Biochemist: The target is acireductone dioxygenase 2 from Coprinopsis cinerea: MRAWYFDELPGHQKLPHMGEPVPNQKVYDLGVKHWKIPLDGHEETINQIAKERDYPNRDIINISKEGLGELYDEKMVYFFQEHMHEDEEIRYILDGTGYYDIRETPTDKWIRFQIEAEDLVIIPVGIYHRFTLDEGDYIKSIRLFRADPKWVYMYRSKEMDVNPYRLEYLKQTKEKLGLPVAPAAVGWGAWLWSWITWSKL

The starting binder is a nanobody: QVQLVESGGGLVQPGGSLRLSCAASGRTFKYYDMNWVRQPPGKGLEWVSGITHNSETKTYADSVEGRFTIIRDNDKKMVYLQMTSLKTEDTAVYYCARTFFLFTPLEYEGQGTQVTVSS

Backbone model:
């Protein structure tokens, strides 16, 4: 996966805006997950993951002029608005390419990374992010959903900055990054997993 | 249909070594991050070590860093915990657990394997 700081220079959102490179481990430490799942046989693999993770609902979205038709311009603006969700965002890329931008904790800088075919990507709850097509102007993906998804764009604001899901994300991420969150009564690994519950499979 | 079965525990003296094994099943094993957690006598669960699905990142609790090594073999669907310089405080039931991505609950199925460090 290729990642870089968004350069903040003028230009269309679909341009690379390529600033300094960002190591993939930085993106993963912010809670993003990324796998390669081969297109050949992907249906069976995705179905098994959906069963195991309790994602009973899905659709296929074709983000392009052809796929969205009259909604294309509206959706390009809509997807690029900075927001977060109360559920994780899970996408398997069937074809084409695009960009995710995520906010780096604690600097609040935009990190941009490219997604492409065979990527399974998870955007965690509580991270501010946005999406755009790149200049290829096309992406097709499977979207996976829970049975009762809390799928509302929670746009960034002073009110949303203190939302309980946002605050929990910041706490967990700061612990992962070794930043101060609470008194040093527990080790780093214990803080990372402090919200973990055990379940019988 | 995920199964996780721990083995390799036993009685060992302080300073000794032990290698725990976790046998997994299912075609999706290679997409999960894997972890070892332990439950000392009369205490809650504590996280010990983690390894990413591709082995690129390994993490350890402060109390075991430098003494324990986590290893995975995706072809054999195995996870290992190589323990050295064991202390009495390492006495616990050890479980292997999976997680699909960061900040989600650890998931386990096995009965664990008992490690007892005693003179």
């Amino acid at each position: 996966m290729r990642a870089w700081y968004f350069d903040e220079l003028p230009g269309h959102q679909k341009l690379p805006h390529m600033g300094e490179p960002v190591p993939n481990q930085k993106v993963y430490d912010l809670g993003v997950k990324h796998w390669k799942i081969p297109l050949d046989g992907h249906e069976e693999t995705i179905n098994q993951i959906a069963k195991e993770r309790d994602y009973p609902n899905r659709d296929i979205i074709n983000i392009s002029k052809e796929g969205l038709g009259e909604l294309y311009d509206e959706k390009m603006v809509y997807f690029f608005q900075e927001h977060m969700h109360e559920d994780e965002e899970i996408r398997y890329i069937l074809d084409g390419t695009g960009y995710y931008d995520i906010r780096e904790t604690p600097t609040d800088k935009w990190i941009r990374f490219q997604i492409e075919a065979e990527d399974l990507v998870i955007i965690p709850v509580g991270i501010y992010h946005r999406f755009t097509l790149d200049e290829g102007d096309y992406i097709k993906s499977i979207r996976l959903f829970r049975a009762d998804p809390k799928w509302v764009y929670m746009y960034r604001s002073k009110e949303m900055d203190v939302n309980p899901y946002r605050l929990e994300y910041l706490k967990q991420t700061k612990e992962k990054l070794g930043l101060p969150v609470a008194p040093a009564a527990v080790g780093w690994g214990a803080w990372l997993w402090s919200w973990i519950t055990w379940s019988k499979l | 249909q995920v199964q996780l079965v721990e083995s390799g525990g036993g009685l060992v003296q302080p300073g000794g070594s032990l290698r725990l094994s976790c046998a997994a099943s299912g075609r999706t094993f290679k997409y999960y991050d894997m972890n070892w957690v332990r439950q000392p006598p009369g205490k809650g669960l504590e996280w010990v070590s983690g390894i990413t699905h591709n082995s690129e990142t390994k993490t350890y609790a402060d109390s075991v860093e430098g003494r324990f090594t986590i290893i995975r073999d995706n072809d054999k669907k195995m996870v290992y915990l190589q323990m050295t310089s064991l202390k009495t405080e390492d006495t616990a039931v050890y479980y292997c657990a999976r997680t699909f991505f960061l900040f989600t609950p650890l998931e386990y199925e096995g009965q664990g394997t008992q490690v007892t460090v005693s003179s």

Every structure and binding outcome here is computed rather than measured.

Numbering each chain sequentially, the first change is Leu102→Val, at a binder residue that only grazes the target's Tyr28, Gly31 and Lys176. What happens?

Structural biologist: Predicted affinity increases, so this variant becomes the reference on which further changes are made. Val102 rests against all three residues and the target's Lys33. The shorter, branched side chain probably fits more snugly, although binder Arg98 loses its salt bridge to target Glu52.

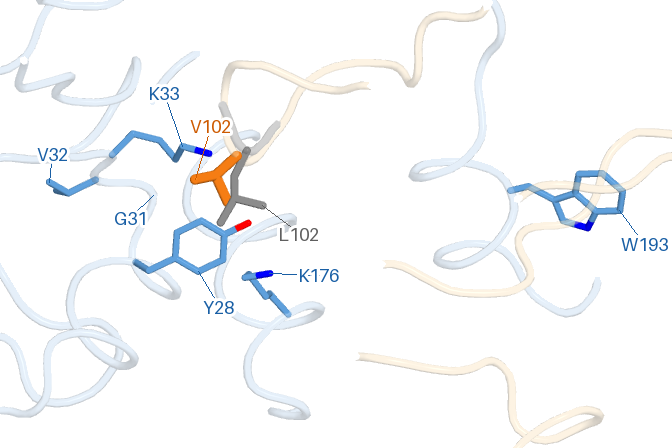
Leu102→Val, with the old side chain in gray, the new one in orange, and target Tyr28, Gly31, Val32, Lys33, Lys176 and Trp193 in blue. Dashes in these pictures mark polar contacts in a single prediction; the text counts only contacts that most of the models share.

Biochemist: The binder's Asn54 has no lasting contact with the target. What does Asn54→Asp do?

Structural biologist: It is expected to reduce affinity, so asparagine stays. Aspartate adds a negative charge but finds no steady partner either, and the contacts don't explain the decline.

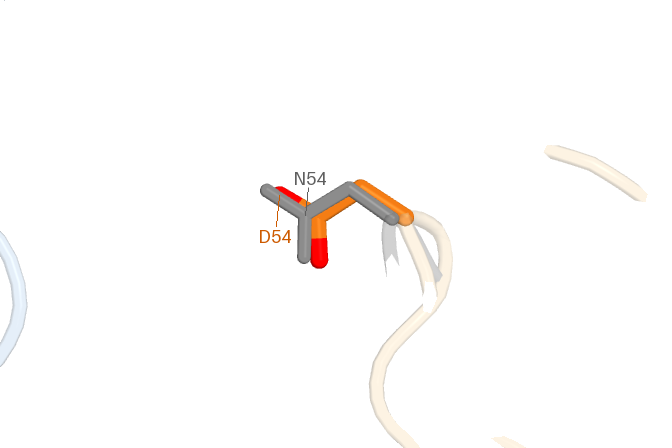
Asn54→Asp, with no target residue near enough to draw.

Biochemist: Binder Phe103 lies against the target's Leu30, Gly31, Tyr169, Gln172, Thr173 and Lys176. How about Phe103→Gly?

Structural biologist: Predicted affinity decreases sharply, and the binder can no longer be placed reliably. Glycine removes a ring that spans two stretches of the target and makes the backbone more flexible; either could unsettle the interface. The reference stands.

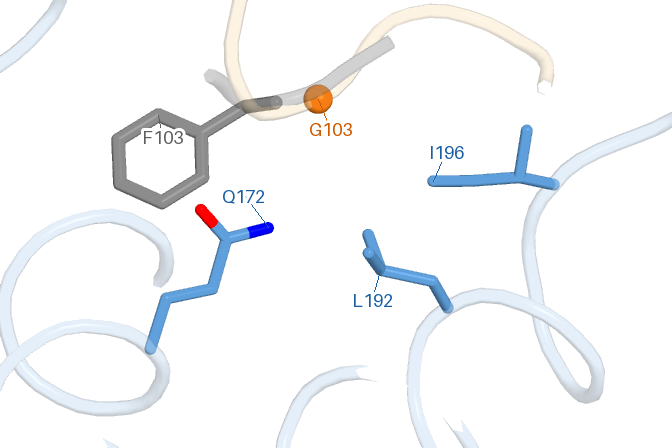
Phe103→Gly, with the old binder overlaid on the new pose, beside target Gln172, Leu192 and Ile196.

Biochemist: And Tyr108→Glu, where the binder's tyrosine touches target Trp198 and Lys200?

Structural biologist: That is expected to reduce affinity greatly, and it is dropped. No dependable binding arrangement emerges. Glutamate could in principle pair with lysine, but it is probably a poor substitute for a broad ring against tryptophan.

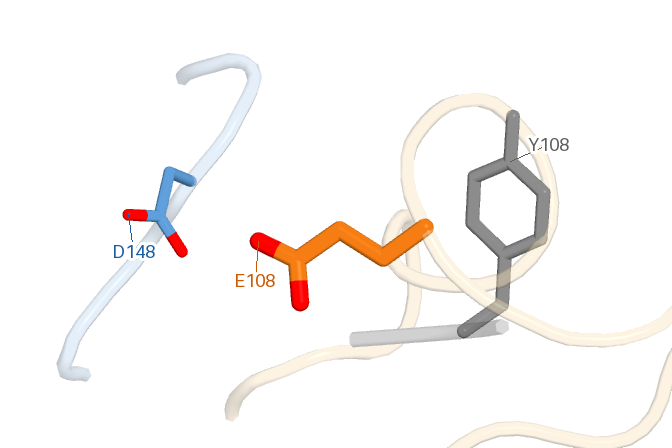
Tyr108→Glu, with the old binder overlaid on the new pose, beside target Asp148.

Biochemist: The binder's His53 leans on target Trp35. What comes of His53→Leu?

Structural biologist: Predicted affinity is essentially unchanged, and the reference keeps histidine. Leucine meets the same tryptophan, suggesting that a nonpolar side chain can supply this contact about as well.

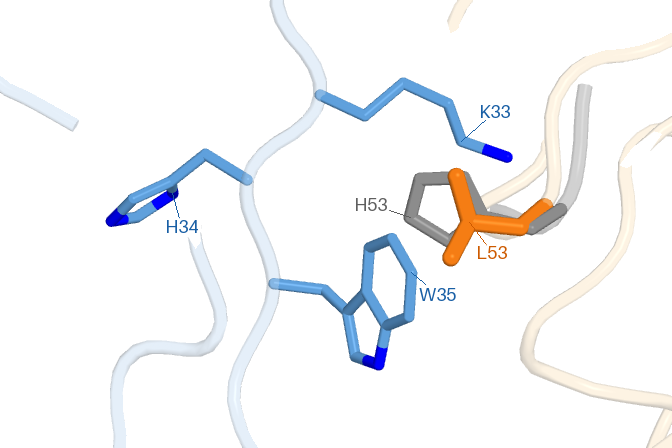
His53→Leu beside target Lys33, His34 and Trp35.

Biochemist: What about Thr104→Ser? That binder threonine just brushes the target's Glu88.

Structural biologist: The change is expected to enhance affinity and joins Val102 in the reference. Serine keeps the hydroxyl and sheds a methyl group, but it has no persistent target contact, so the gain has no clear explanation at the interface.

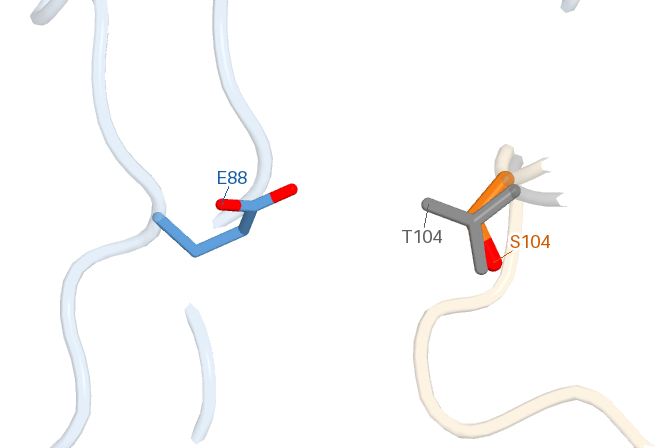
Thr104→Ser beside target Glu88.

Biochemist: Binder Val102 sits against target Tyr28, Gly31, Lys33 and Lys176. With Ser104 in place, what does Val102→Leu do?

Structural biologist: There is a large decrease in predicted affinity, so valine remains. Leucine now meets target Tyr169 and Trp195, while binder Asp33 loses its hydrogen bond to target Tyr28 and binder His53 leaves target Trp35. The binder appears to shift. Both comparisons at this position suggest that compact valine fits better.

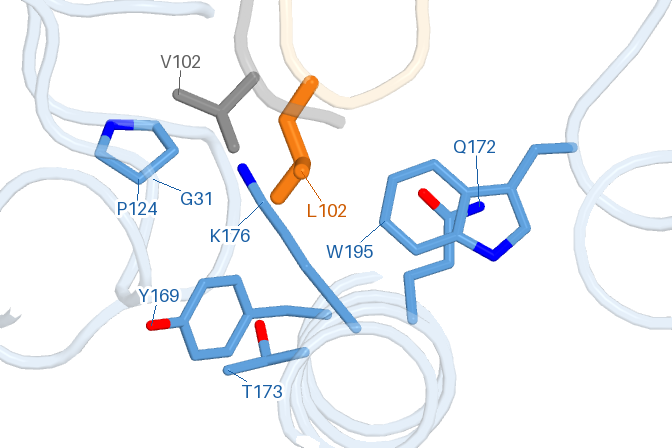
Val102→Leu among target Gly31, Pro124, Tyr169, Gln172, Thr173, Lys176 and Trp195.

Biochemist: The binder's Asp33 touches and hydrogen-bonds to target Tyr28, and forms a salt bridge with target Lys33. How does Asp33→Ala fare?

Structural biologist: Predicted affinity decreases steeply, leaving the binder's placement uncertain, and aspartate is retained. Alanine can make neither polar interaction, so the carboxylate probably helps anchor the binder, though this variant cannot say which partner matters more.

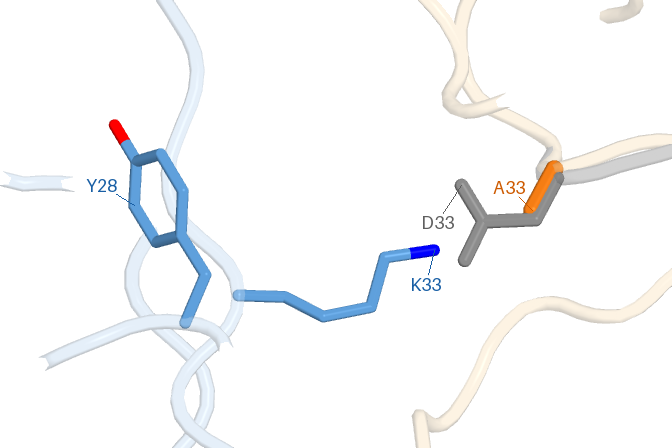
Asp33→Ala beside target Tyr28 and Lys33.

Biochemist: Binder His53 still rests on target Trp35. What happens with His53→Asn?

Structural biologist: Predicted affinity holds about level, and histidine stays. The smaller asparagine only skims the tryptophan. Together with the leucine variant, this suggests that close packing here contributes little.

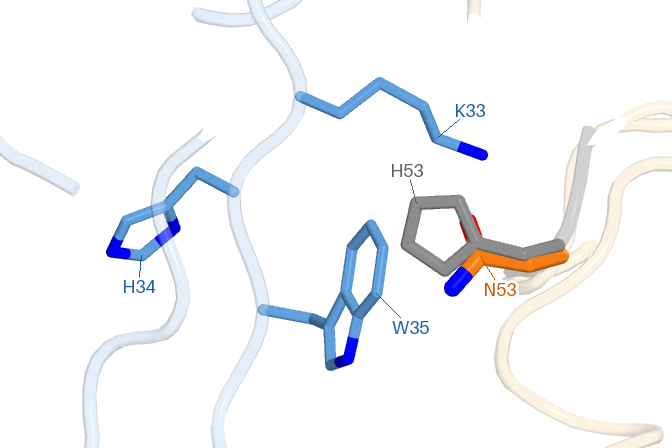
His53→Asn beside target Lys33, His34 and Trp35.

Biochemist: What does Phe103→Gly do now that the binder carries Ser104? The ring still contacts target Leu30, Gly31, Tyr169, Gln172, Thr173 and Lys176.

Structural biologist: Again it is expected to reduce affinity severely, with no trustworthy model of the complex, so phenylalanine is kept. The same result in both backgrounds supports the idea that this residue is an anchor.

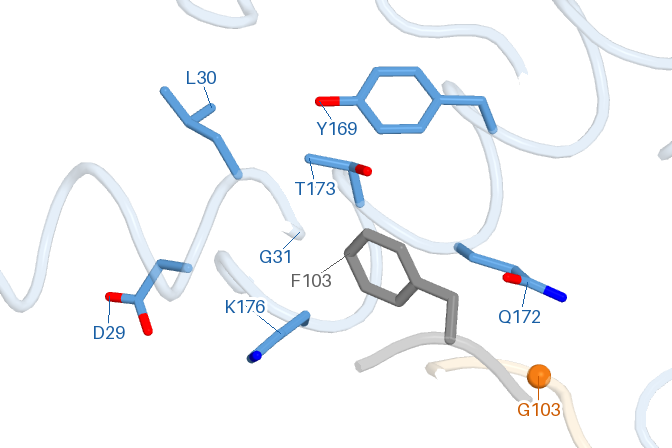
Phe103→Gly among target Asp29, Leu30, Gly31, Tyr169, Gln172, Thr173 and Lys176.

Biochemist: Binder Arg27 lies against Glu44 on a target helix and forms a salt bridge with it. What about Arg27→Asn?

Structural biologist: Predicted affinity decreases slightly, and the change is set aside. Short, neutral asparagine keeps no steady hold on the target. The small cost suggests that this salt bridge is helpful but secondary.

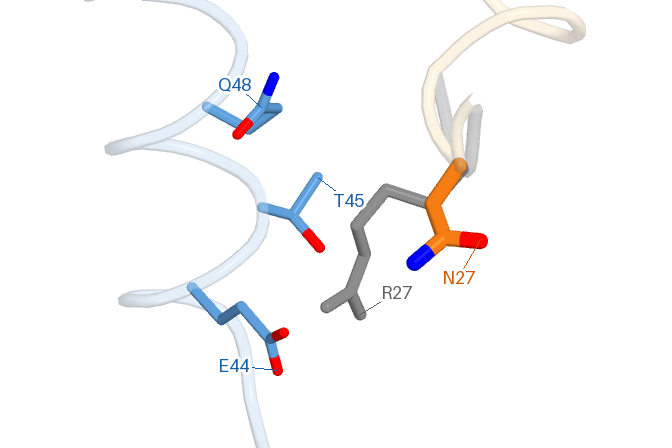
Arg27→Asn beside target Glu44, Thr45 and Gln48.

Biochemist: The binder's Phe101 nestles among target Tyr55, Glu88, Ile90 and Ile122. What follows from Phe101→Glu?

Structural biologist: Predicted affinity increases, and Glu101 enters the reference. It forms salt bridges with target Arg53 and Arg146, hydrogen-bonds to Tyr55 and still touches Ile122. Binder His53 also gains a hydrogen bond to target Lys33. The arginines offer charge pairing that phenylalanine cannot use, which probably outweighs repulsion from the target's nearby Glu88.

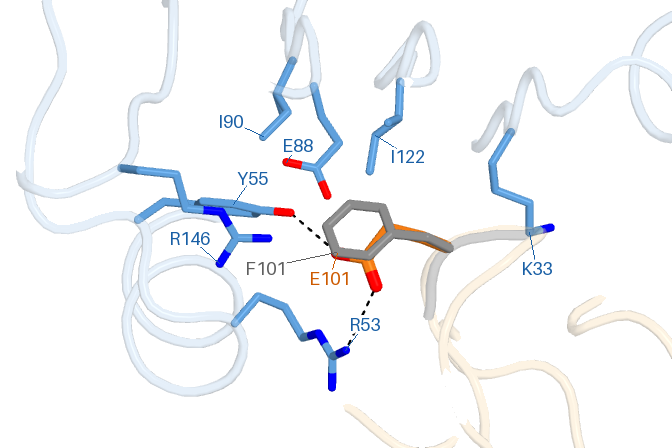
Phe101→Glu among target Lys33, Arg53, Tyr55, Glu88, Ile90, Ile122 and Arg146.

Biochemist: And Leu106→Gln, where the binder's leucine contacts target Ile196?

Structural biologist: This is expected to reduce affinity markedly, so leucine stays. The variant has no convincing bound position. A polar amide may be a poor replacement for a hydrophobic side chain here, although that contact alone hardly explains so large an effect.

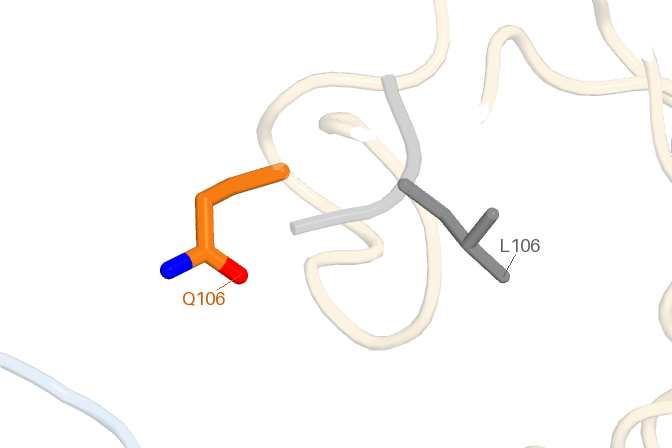
Leu106→Gln, with the old binder overlaid on the new pose and no target residue near enough to draw.

Biochemist: Binder Thr57 touches target Gln25 and hydrogen-bonds to it. What does Thr57→Phe do?

Structural biologist: It is expected to enhance affinity and is carried forward. The ring lies along a target helix, against Asn24, Gln25 and Tyr28, and this wider contact probably more than repays the lost hydrogen bond. Elsewhere, a backbone hydrogen bond appears between binder Phe103 and target Gln172.

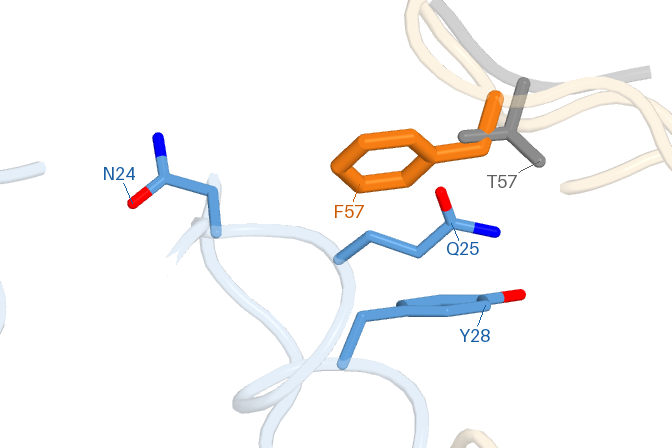
Thr57→Phe beside target Asn24, Gln25 and Tyr28.

Biochemist: Which design is best overall?

Structural biologist: The one combining Leu102→Val, Thr104→Ser, Phe101→Glu and Thr57→Phe. Its predicted affinity increases greatly over the starting binder's, and its interface is modelled with confidence.

Its sequence is: QVQLVESGGGLVQPGGSLRLSCAASGRTFKYYDMNWVRQPPGKGLEWVSGITHNSEFKTYADSVEGRFTIIRDNDKKMVYLQMTSLKTEDTAVYYCARTFEVFSPLEYEGQGTQVTVSS

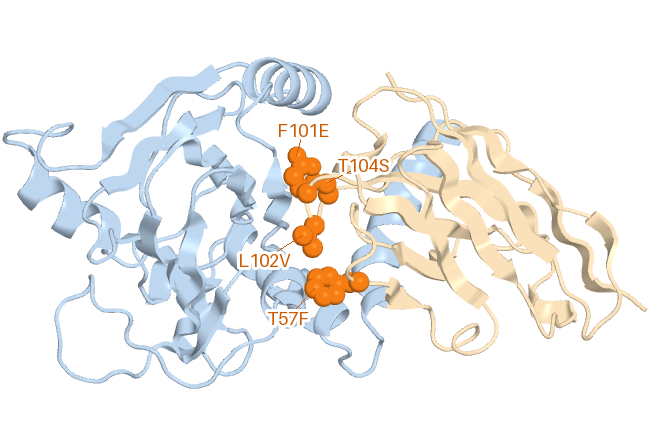
The whole final complex, with the target pale blue, the binder pale orange and the side chains that differ from the start as orange spheres.

Biochemist: So what does this target want from a binder?

Structural biologist: The predictions favor acidic side chains facing the target's basic ones: binder Asp33 against target Lys33, and binder Glu101 against target Arg53 and Arg146. They also favor aromatic rings on helical surfaces, with binder Phe57 beside target Tyr28 and binder Phe103 against the stretch from target Tyr169 to Lys176.

Elsewhere on the binder, they prefer compact valine at 102, hydrophobic leucine at 106, aromatic tyrosine at 108 and, for unclear reasons, serine at 104. The target partners of 106 and 108 vary between models, so their exact roles are less certain. Binder Arg27 seems to help modestly, while position 53 tolerates leucine or asparagine, at least before Glu101 is present. Binder Tyr31 and Phe100 both contact target Trp35 and Ile49, but no variant probes them.

To preserve predicted affinity, avoid stripping the binder's side chains at 33 or 103, restoring leucine at 102, or placing glutamine at 106. Negative charge needs a suitable site: it is favored at 101, but not at 54 or 108.